Researcher: What surface of the target does the binder cover?

Modeller: A mostly helical face of a protein disulfide-isomerase from Aspergillaceae, with a neighbouring loop and strand. The binder, a 73-residue minibinder, lays two helices across it. All structures and binding changes here are computed predictions, not measurements.

Researcher: The target sequence is: MRSLTPYLLSLTAAFATYTHAKDSNAVSLTQETFYDFISEHDLVLANFYAPWCRYSKALAPKFEKAATQLKKENIPLVKVDCTREEKLCSDFEIDAFPTLKVFRGPESHEPYDGGRRTDSIISYMRIISYITDEAISTGARADL

The starting binder is: SDEDEERKTGKLFELLGEFIKNNEEDRKAYRRQKRHGEQEEEQFEERRFGRILAKIFQELMEILQRMWRRQRQ

Structure prediction before any mutation:
Amino acid sequence: MRSLTPYLLSLTAAFATYTHAKDSNAVSLTQETFYDFISEHDLVLANFYAPWCRYSKALAPKFEKAATQLKKENIPLVKVDCTREEKLCSDFEIDAFPTLKVFRGPESHEPYDGGRRTDSIISYMRIISYITDEAISTGARADL
Amino acid sequence: SDEDEERKTGKLFELLGEFIKNNEEDRKAYRRQKRHGEQEEEQFEERRFGRILAKIFQELMEILQRMWRRQRQ
């Protein structure tokens, strides 16, 4: 054993890889976990995507950055791989990738009508969250 | 309380300002892509922006109307 440097670099690389995967704050949901997750949160933004689609690939890093920031504000961002969750995506009539939808529980969803830049996602969801919180605290309808 | 409603209204205006600013940046990004023939990542649609603004404005007006009713009691 001449040097510990190769082992230290290997451990550092593994830690960095693990840390990056753990820092992914967009929650991957499946047929088995989606409805429970949506039911547990007042507001969720969902990215229905296909890994082979170039538009889905272009969106992914922007969505992850937004998810990291919005997690701090208790606004969960989630993602669904429609090549694996065909039934789930069919239930929501997903016919293009990526498709972004805003969920307010399992019975209420609507299209995301904002831009796809990280800052655009963040600003859109902050307004939606504010309006949702106001509706809940006053008992008013949470339509937006 | 009236103080709580004023604070909430101020926050909503701040958020609306950020949303409008980001929509303008999206429009600039779209125009840049179209000029250079690159249409990879940004989609921009004036009709979509108008729809969400109308919904936000409706919600803001309802909040303000509730505040005005409380002040007249």

Each trial alters the incumbent, the best design so far. The first is N22K+R48K. The binder's N22 hydrogen-bonds to the target's R117 and S123, and its R48 rests against target D113. Should this be considered a gain-of-binding variant?

Modeller: No, it is predicted to lose binding, and the starting design stays. The model cannot place the variant reliably, so neither lysine can be singled out.

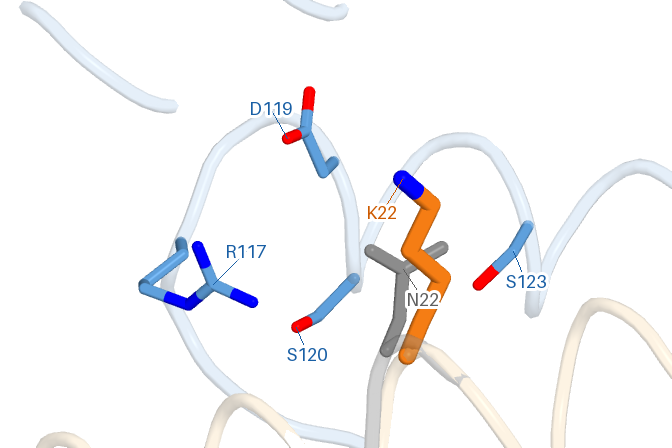
N22K beside target R117, D119, S120 and S123, with the old side chain gray, the new one orange and target residues blue. These views use one predicted model apiece and draw its polar contacts as dashes; a bond that most other predictions lack is treated as absent in the text.

Researcher: Next is E40Q+Q58K. The binder's E40 grazes target Y55, and Q58 has no lasting contact. Does this leave affinity intact?

Modeller: Predicted affinity actually increases, and both substitutions are carried forward. Q40 still only grazes, but K58 lies against target A135, and binder E42 gains a hydrogen bond to the backbone of target R116. Lysine's longer reach may help, though its share is not isolated.

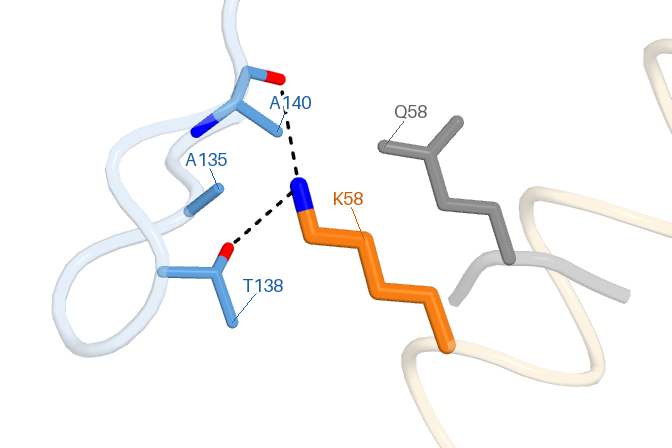
Q58K with target A135, T138 and A140.

Researcher: In I56T+E62R, the binder's I56 sits against target I127, while E62 brushes target A135. Weaker or stronger?

Modeller: Stronger in the prediction, so this becomes the incumbent. T56 keeps the I127 contact, binder L16 joins it, and R62 forms a salt bridge with target E134. Replacing a negative charge with a positive one beside that glutamate is a plausible reason.

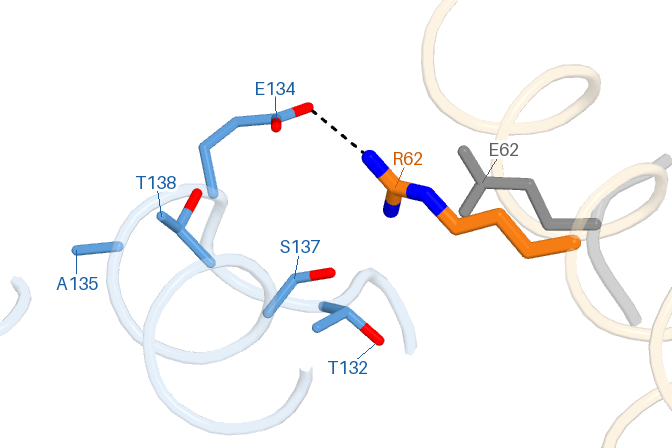
E62R with target T132, E134, A135, S137 and T138.

Researcher: What about K11N+L15Y? Both old residues lean on target Y130, and L15 also covers target R126 and I127. Does it gain binding?

Modeller: No, predicted binding falls sharply. N11 hardly reaches Y130, and Y15 keeps R126 and Y130 but loses I127. A shorter polar residue and a bulky ring probably fit this largely nonpolar patch poorly.

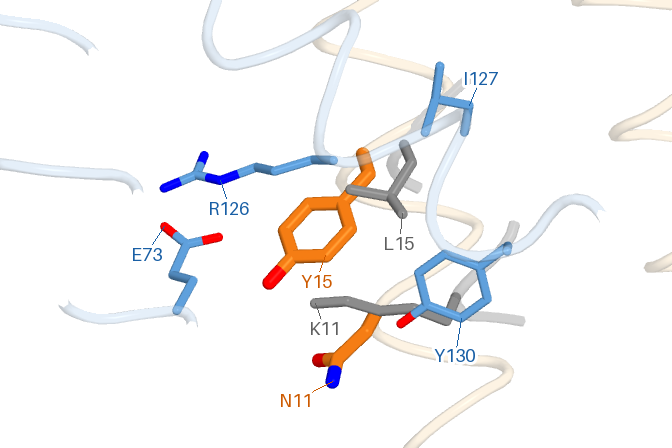
L15Y and K11N with target E73, R126, I127 and Y130.

Researcher: R51V+I52D replaces the binder's salt bridge to target D113 and its contact with target Y124. Is affinity intact?

Modeller: No, modelled affinity drops steeply. V51 makes no lasting contact, and D52 sits close to the like charge of D113. The binder shifts, and its L15 and L16 leave target I127. Exchanging attraction for repulsion at D113 is the likely problem.

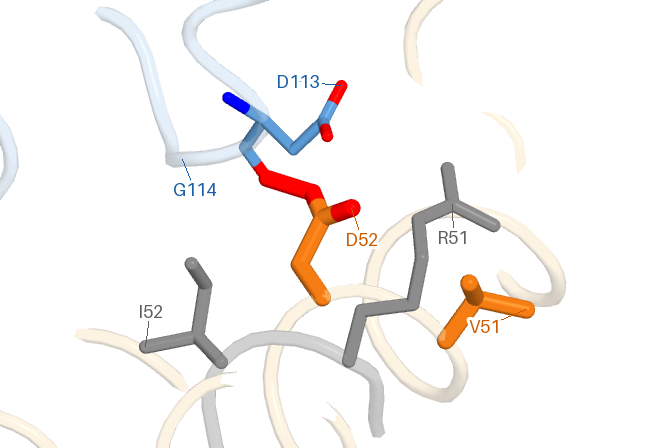
I52D and R51V with target D113 and G114, the old binder laid onto the new pose.

Researcher: Now E41R+R48K. In the binder's loop, E41 touches target A58 and pairs with target K62; R48 lies against target D113. Weaker or stronger?

Modeller: Much weaker, by prediction, with no dependable placement. Arginine at 41 could repel the target's lysine. However, R48K has now appeared in two losing variants and may contribute too.

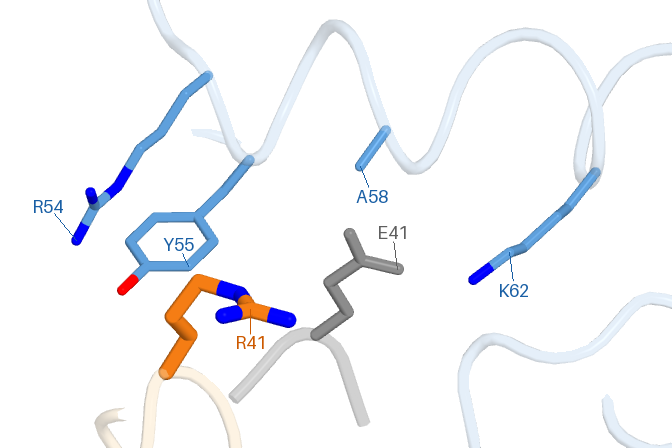
E41R with target R54, Y55, A58 and K62, the variant laid onto the earlier design's pose.

Researcher: In L15M+E42T, binder L15 covers target R126, I127 and Y130, and E42 hydrogen-bonds to the backbone of target R116 and R117. Is this a gain-of-binding variant?

Modeller: No, the computed loss is large. M15 keeps the same partners, but T42 has no stable contact. The pose moves, parting binder K11 from Y130 and binder L16 from I127. Threonine may be too short to anchor the loop, although methionine could also disturb the fit.

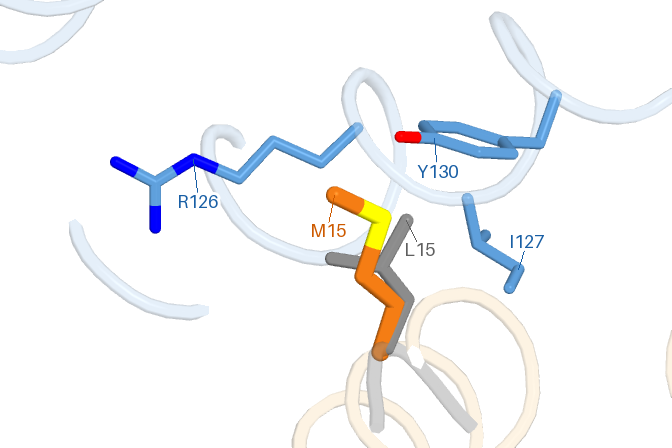
L15M with target R126, I127 and Y130.

Researcher: D26W+E42S changes that loop residue again, along with binder D26, which salt-bridges to target R117 and hydrogen-bonds to target S120. Does affinity hold?

Modeller: No, it is expected to drop greatly, and no reliable complex emerges. Both substitutions remove an acid near the target's arginines, and tryptophan adds considerable bulk. Either could be responsible.

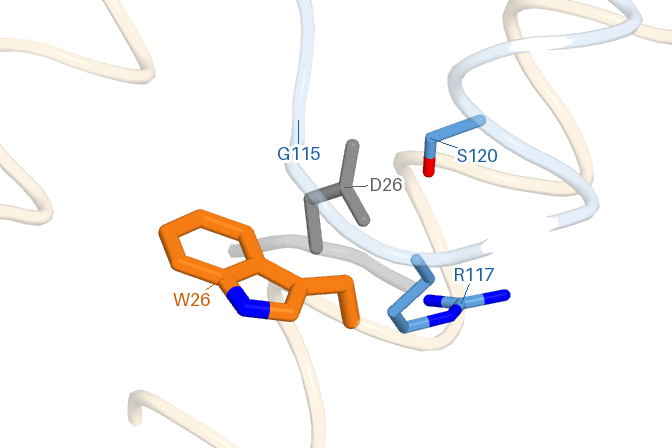
D26W with target G115, R117 and S120.

Researcher: Then F19E+R51H. The binder's F19 rests on target Y124, and R51 pairs with target D113. Weaker or stronger?

Modeller: Far weaker in the model. E19 hydrogen-bonds to target S123 and touches target I127, while H51 hydrogen-bonds to D113. These new bonds apparently cannot replace aromatic packing and a salt bridge, and a charge beside I127 may be costly.

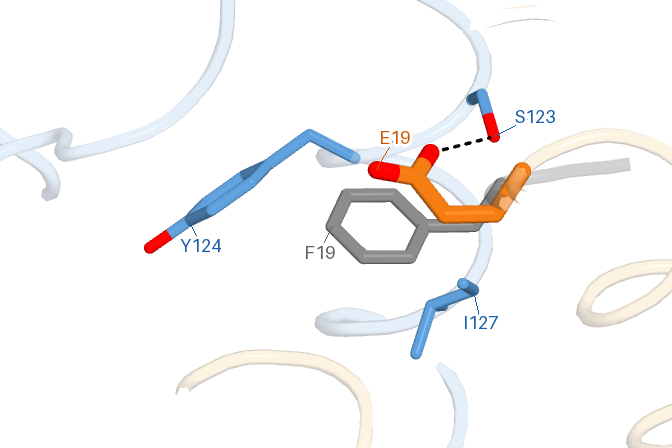
F19E with target S123, Y124 and I127.

Researcher: E42K+K55E reverses two binder charges. E42 binds the backbone of target R116 and R117; K55 pairs with target E110 and touches target I131. Does it gain binding?

Modeller: No, it suffers a large predicted loss, and its position is uncertain. From the incumbent's geometry, I infer that each new residue would face its own charge: lysine near arginines, glutamate near E110.

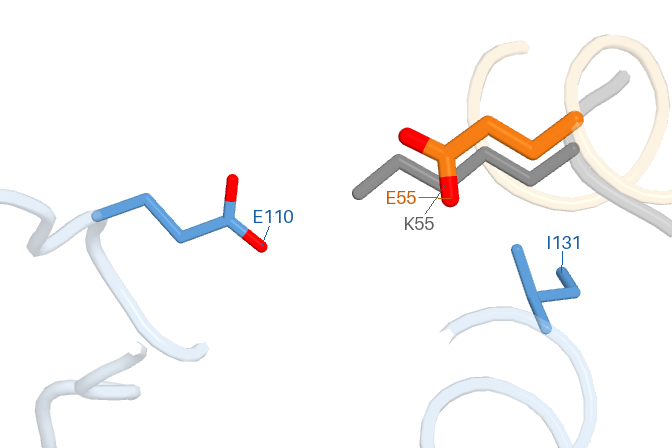
K55E with target E110 and I131.

Researcher: Consider D2L+R32Q+E59A. The binder's D2 and R32 have no regular partners, while E59 touches target I131 and hydrogen-bonds to target T132. Is affinity left intact?

Modeller: It actually rises in the prediction, and all three enter the incumbent. L2 and Q32 remain off the interface, and A59 keeps the I131 contact. Binder I52 reaches target I128, and binder E42 salt-bridges to target R116. A small nonpolar residue may suit I131 better than an acid does, but the three effects are not separated.

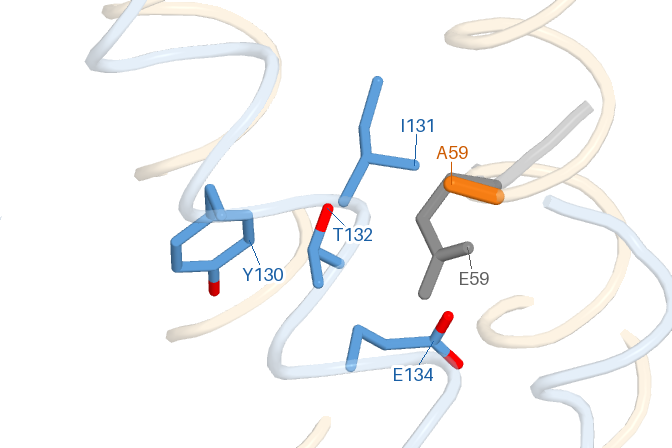
E59A with target Y130, I131, T132 and E134.

Researcher: Next, L16F+N22K+D26N. Binder L16 touches target I127, N22 hydrogen-bonds to target R117 and S123, and D26 binds target R117 and S120. Weaker or stronger?

Modeller: Predicted to be much weaker, with no trustworthy pose. Asparagine at 26 cannot form the salt bridge, and phenylalanine might crowd I127. The lysine's part is unclear.

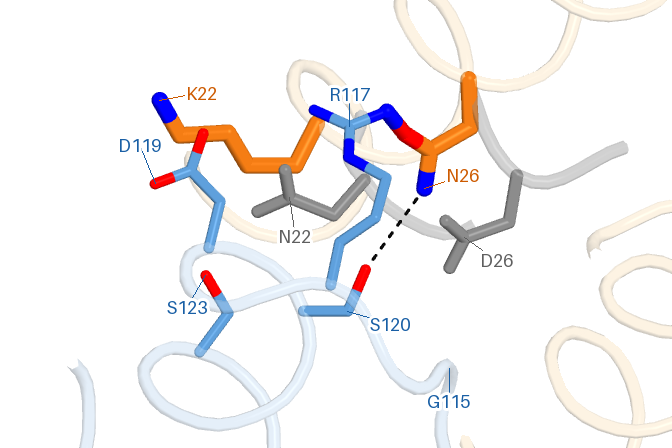
N22K and D26N with target G115, R117, D119, S120 and S123.

Researcher: N22K+R48A alters the same asparagine together with binder R48, which currently salt-bridges to target D113. Should it count as a gain-of-binding variant?

Modeller: Yes, it gains predicted binding and becomes the incumbent. K22 keeps a backbone hydrogen bond to target R117 and forms a salt bridge with target D119. A48 still touches D113, as binder E45 now does, and binder L12 reaches target I131. Binder E42 loses its bridge to target R116. Since N22K also appears in two losing variants, its value seems to depend on its companions.

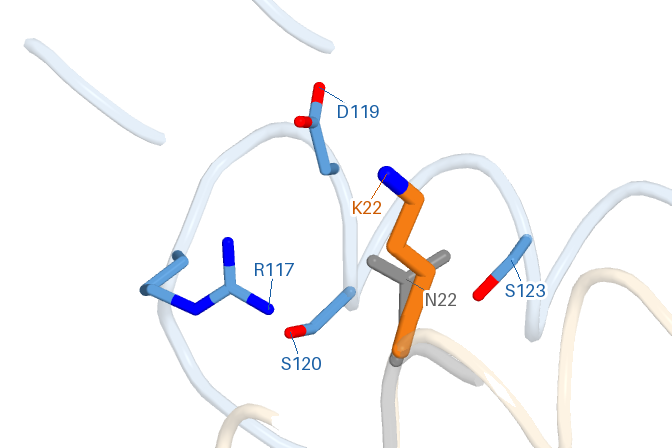
N22K with target R117, D119, S120 and S123.

Researcher: Q43A+A48R restores the arginine. Binder Q43 only skims target R116, and A48 touches target D113. Does affinity stay intact?

Modeller: No, computed affinity falls a long way. A43 has no stable contact, and R48 touches D113 without a salt bridge. The contacts just gained by binder L12 and E45 disappear. A small residue at 48 may let the K22 design settle better, though Q43A could also matter.

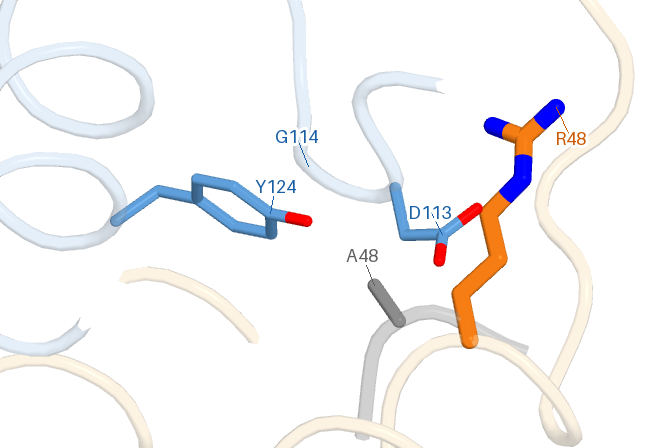
A48R with target D113, G114 and Y124.

Researcher: In T56M+R62Y, binder T56 lightly touches target I127 and I131, and R62 bridges to target E134 and D143. Weaker or stronger?

Modeller: Much weaker, as modelled, without a convincing placement. Tyrosine cannot supply the positive charge those acids presumably favor, and methionine may be too long for its space.

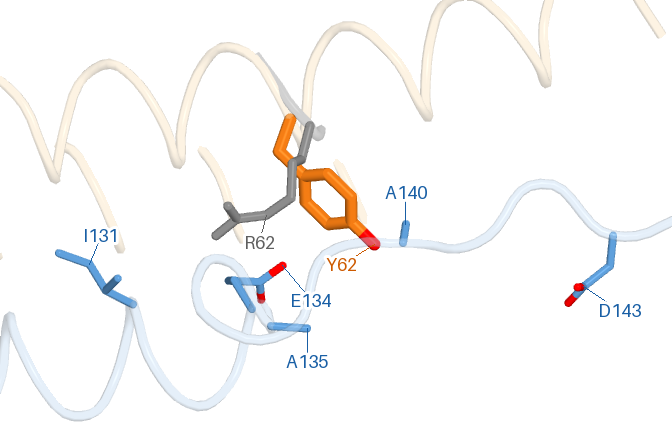
R62Y with target I131, E134, A135, A140 and D143.

Researcher: What of F13L+E25I+Q71A? Binder E25 salt-bridges to target R117, while F13 and Q71 have no lasting contacts. Is there a gain?

Modeller: No, predicted binding is about the same, so the incumbent stays. I25 lies against R117, and the other two remain off the interface. The bridge from 25 seems dispensable, perhaps because binder D26 also pairs with that arginine.

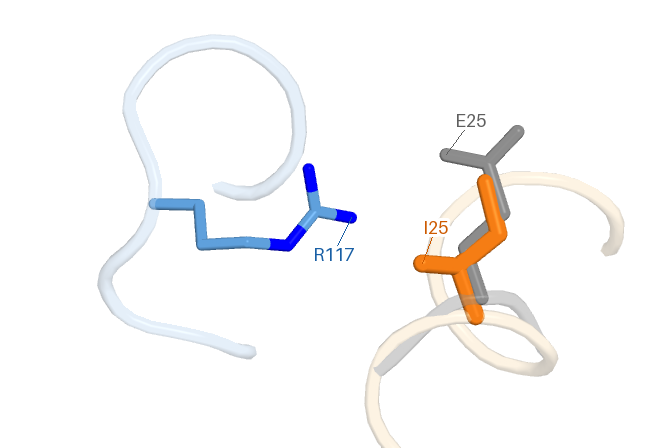
E25I with target R117.

Researcher: L15M+F19H changes the binder leucine over target R126, I127 and Y130, and the phenylalanine on target Y124. Is affinity preserved?

Modeller: No, the expected drop is large, and the model finds no reliable arrangement. Histidine is more polar than phenylalanine and methionine more flexible than leucine, so both could loosen the hydrophobic packing.

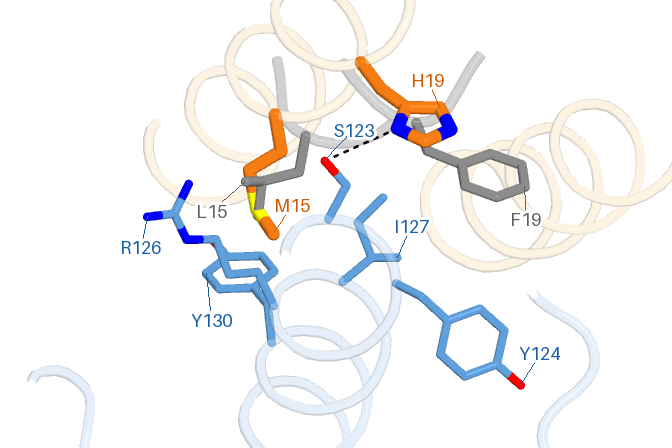
L15M and F19H with target S123, Y124, R126, I127 and Y130.

Researcher: In A29E+G37A, neither original binder residue has a lasting target contact. Weaker or stronger?

Modeller: Far weaker in the prediction, with no settled pose. The contacts do not explain it. The binder's loop might need glycine's flexibility, but that is speculation.

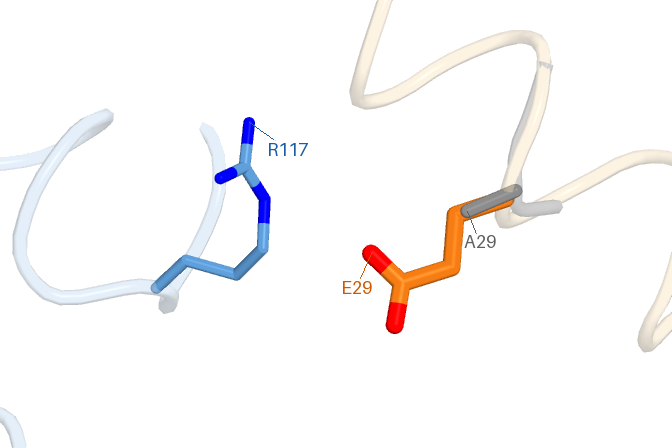
A29E with target R117.

Researcher: Which design comes out best overall?

Modeller: The incumbent from trial 13, carrying D2L+N22K+R32Q+E40Q+R48A+I56T+Q58K+E59A+E62R. It is predicted to bind far better than the start, with a confidently modelled interface.

Its sequence is: SLEDEERKTGKLFELLGEFIKKNEEDRKAYRQQKRHGEQQEEQFEERAFGRILAKTFKALMRILQRMWRRQRQ

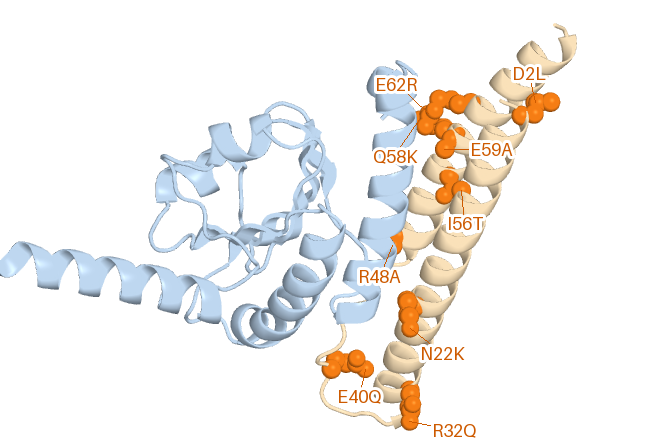
The final complex, with the target pale blue, the binder pale orange and side chains that differ from the start as orange spheres.

Researcher: What does this target want from a binder?

Modeller: The predictions favor a hydrophobic centre with matched charges around it. The binder's L12, L15, L16, F19 and I52 cover the target's Y124, I127, Y130 and I131, with K11 leaning on Y130 and a small A59 beside I131.

Around that centre, they favor positive binder residues facing target acids: K22 at D119, R51 at D113, K55 at E110, R62 at E134 and D143, and R66 at E134. Binder acids face the target's basic residues, D26 at R117 and E41 at R54, while E25 looks replaceable. With lysine at binder position 22, alanine is favored at 48.

They disfavor polar or bulkier replacements in the centre, reversed charges at the rim, and loss of the acid at 26. Every variant replacing binder E42 also fares badly, although it has no steady contact in the final model. Because substitutions always come in groups, each single-position preference remains an inference.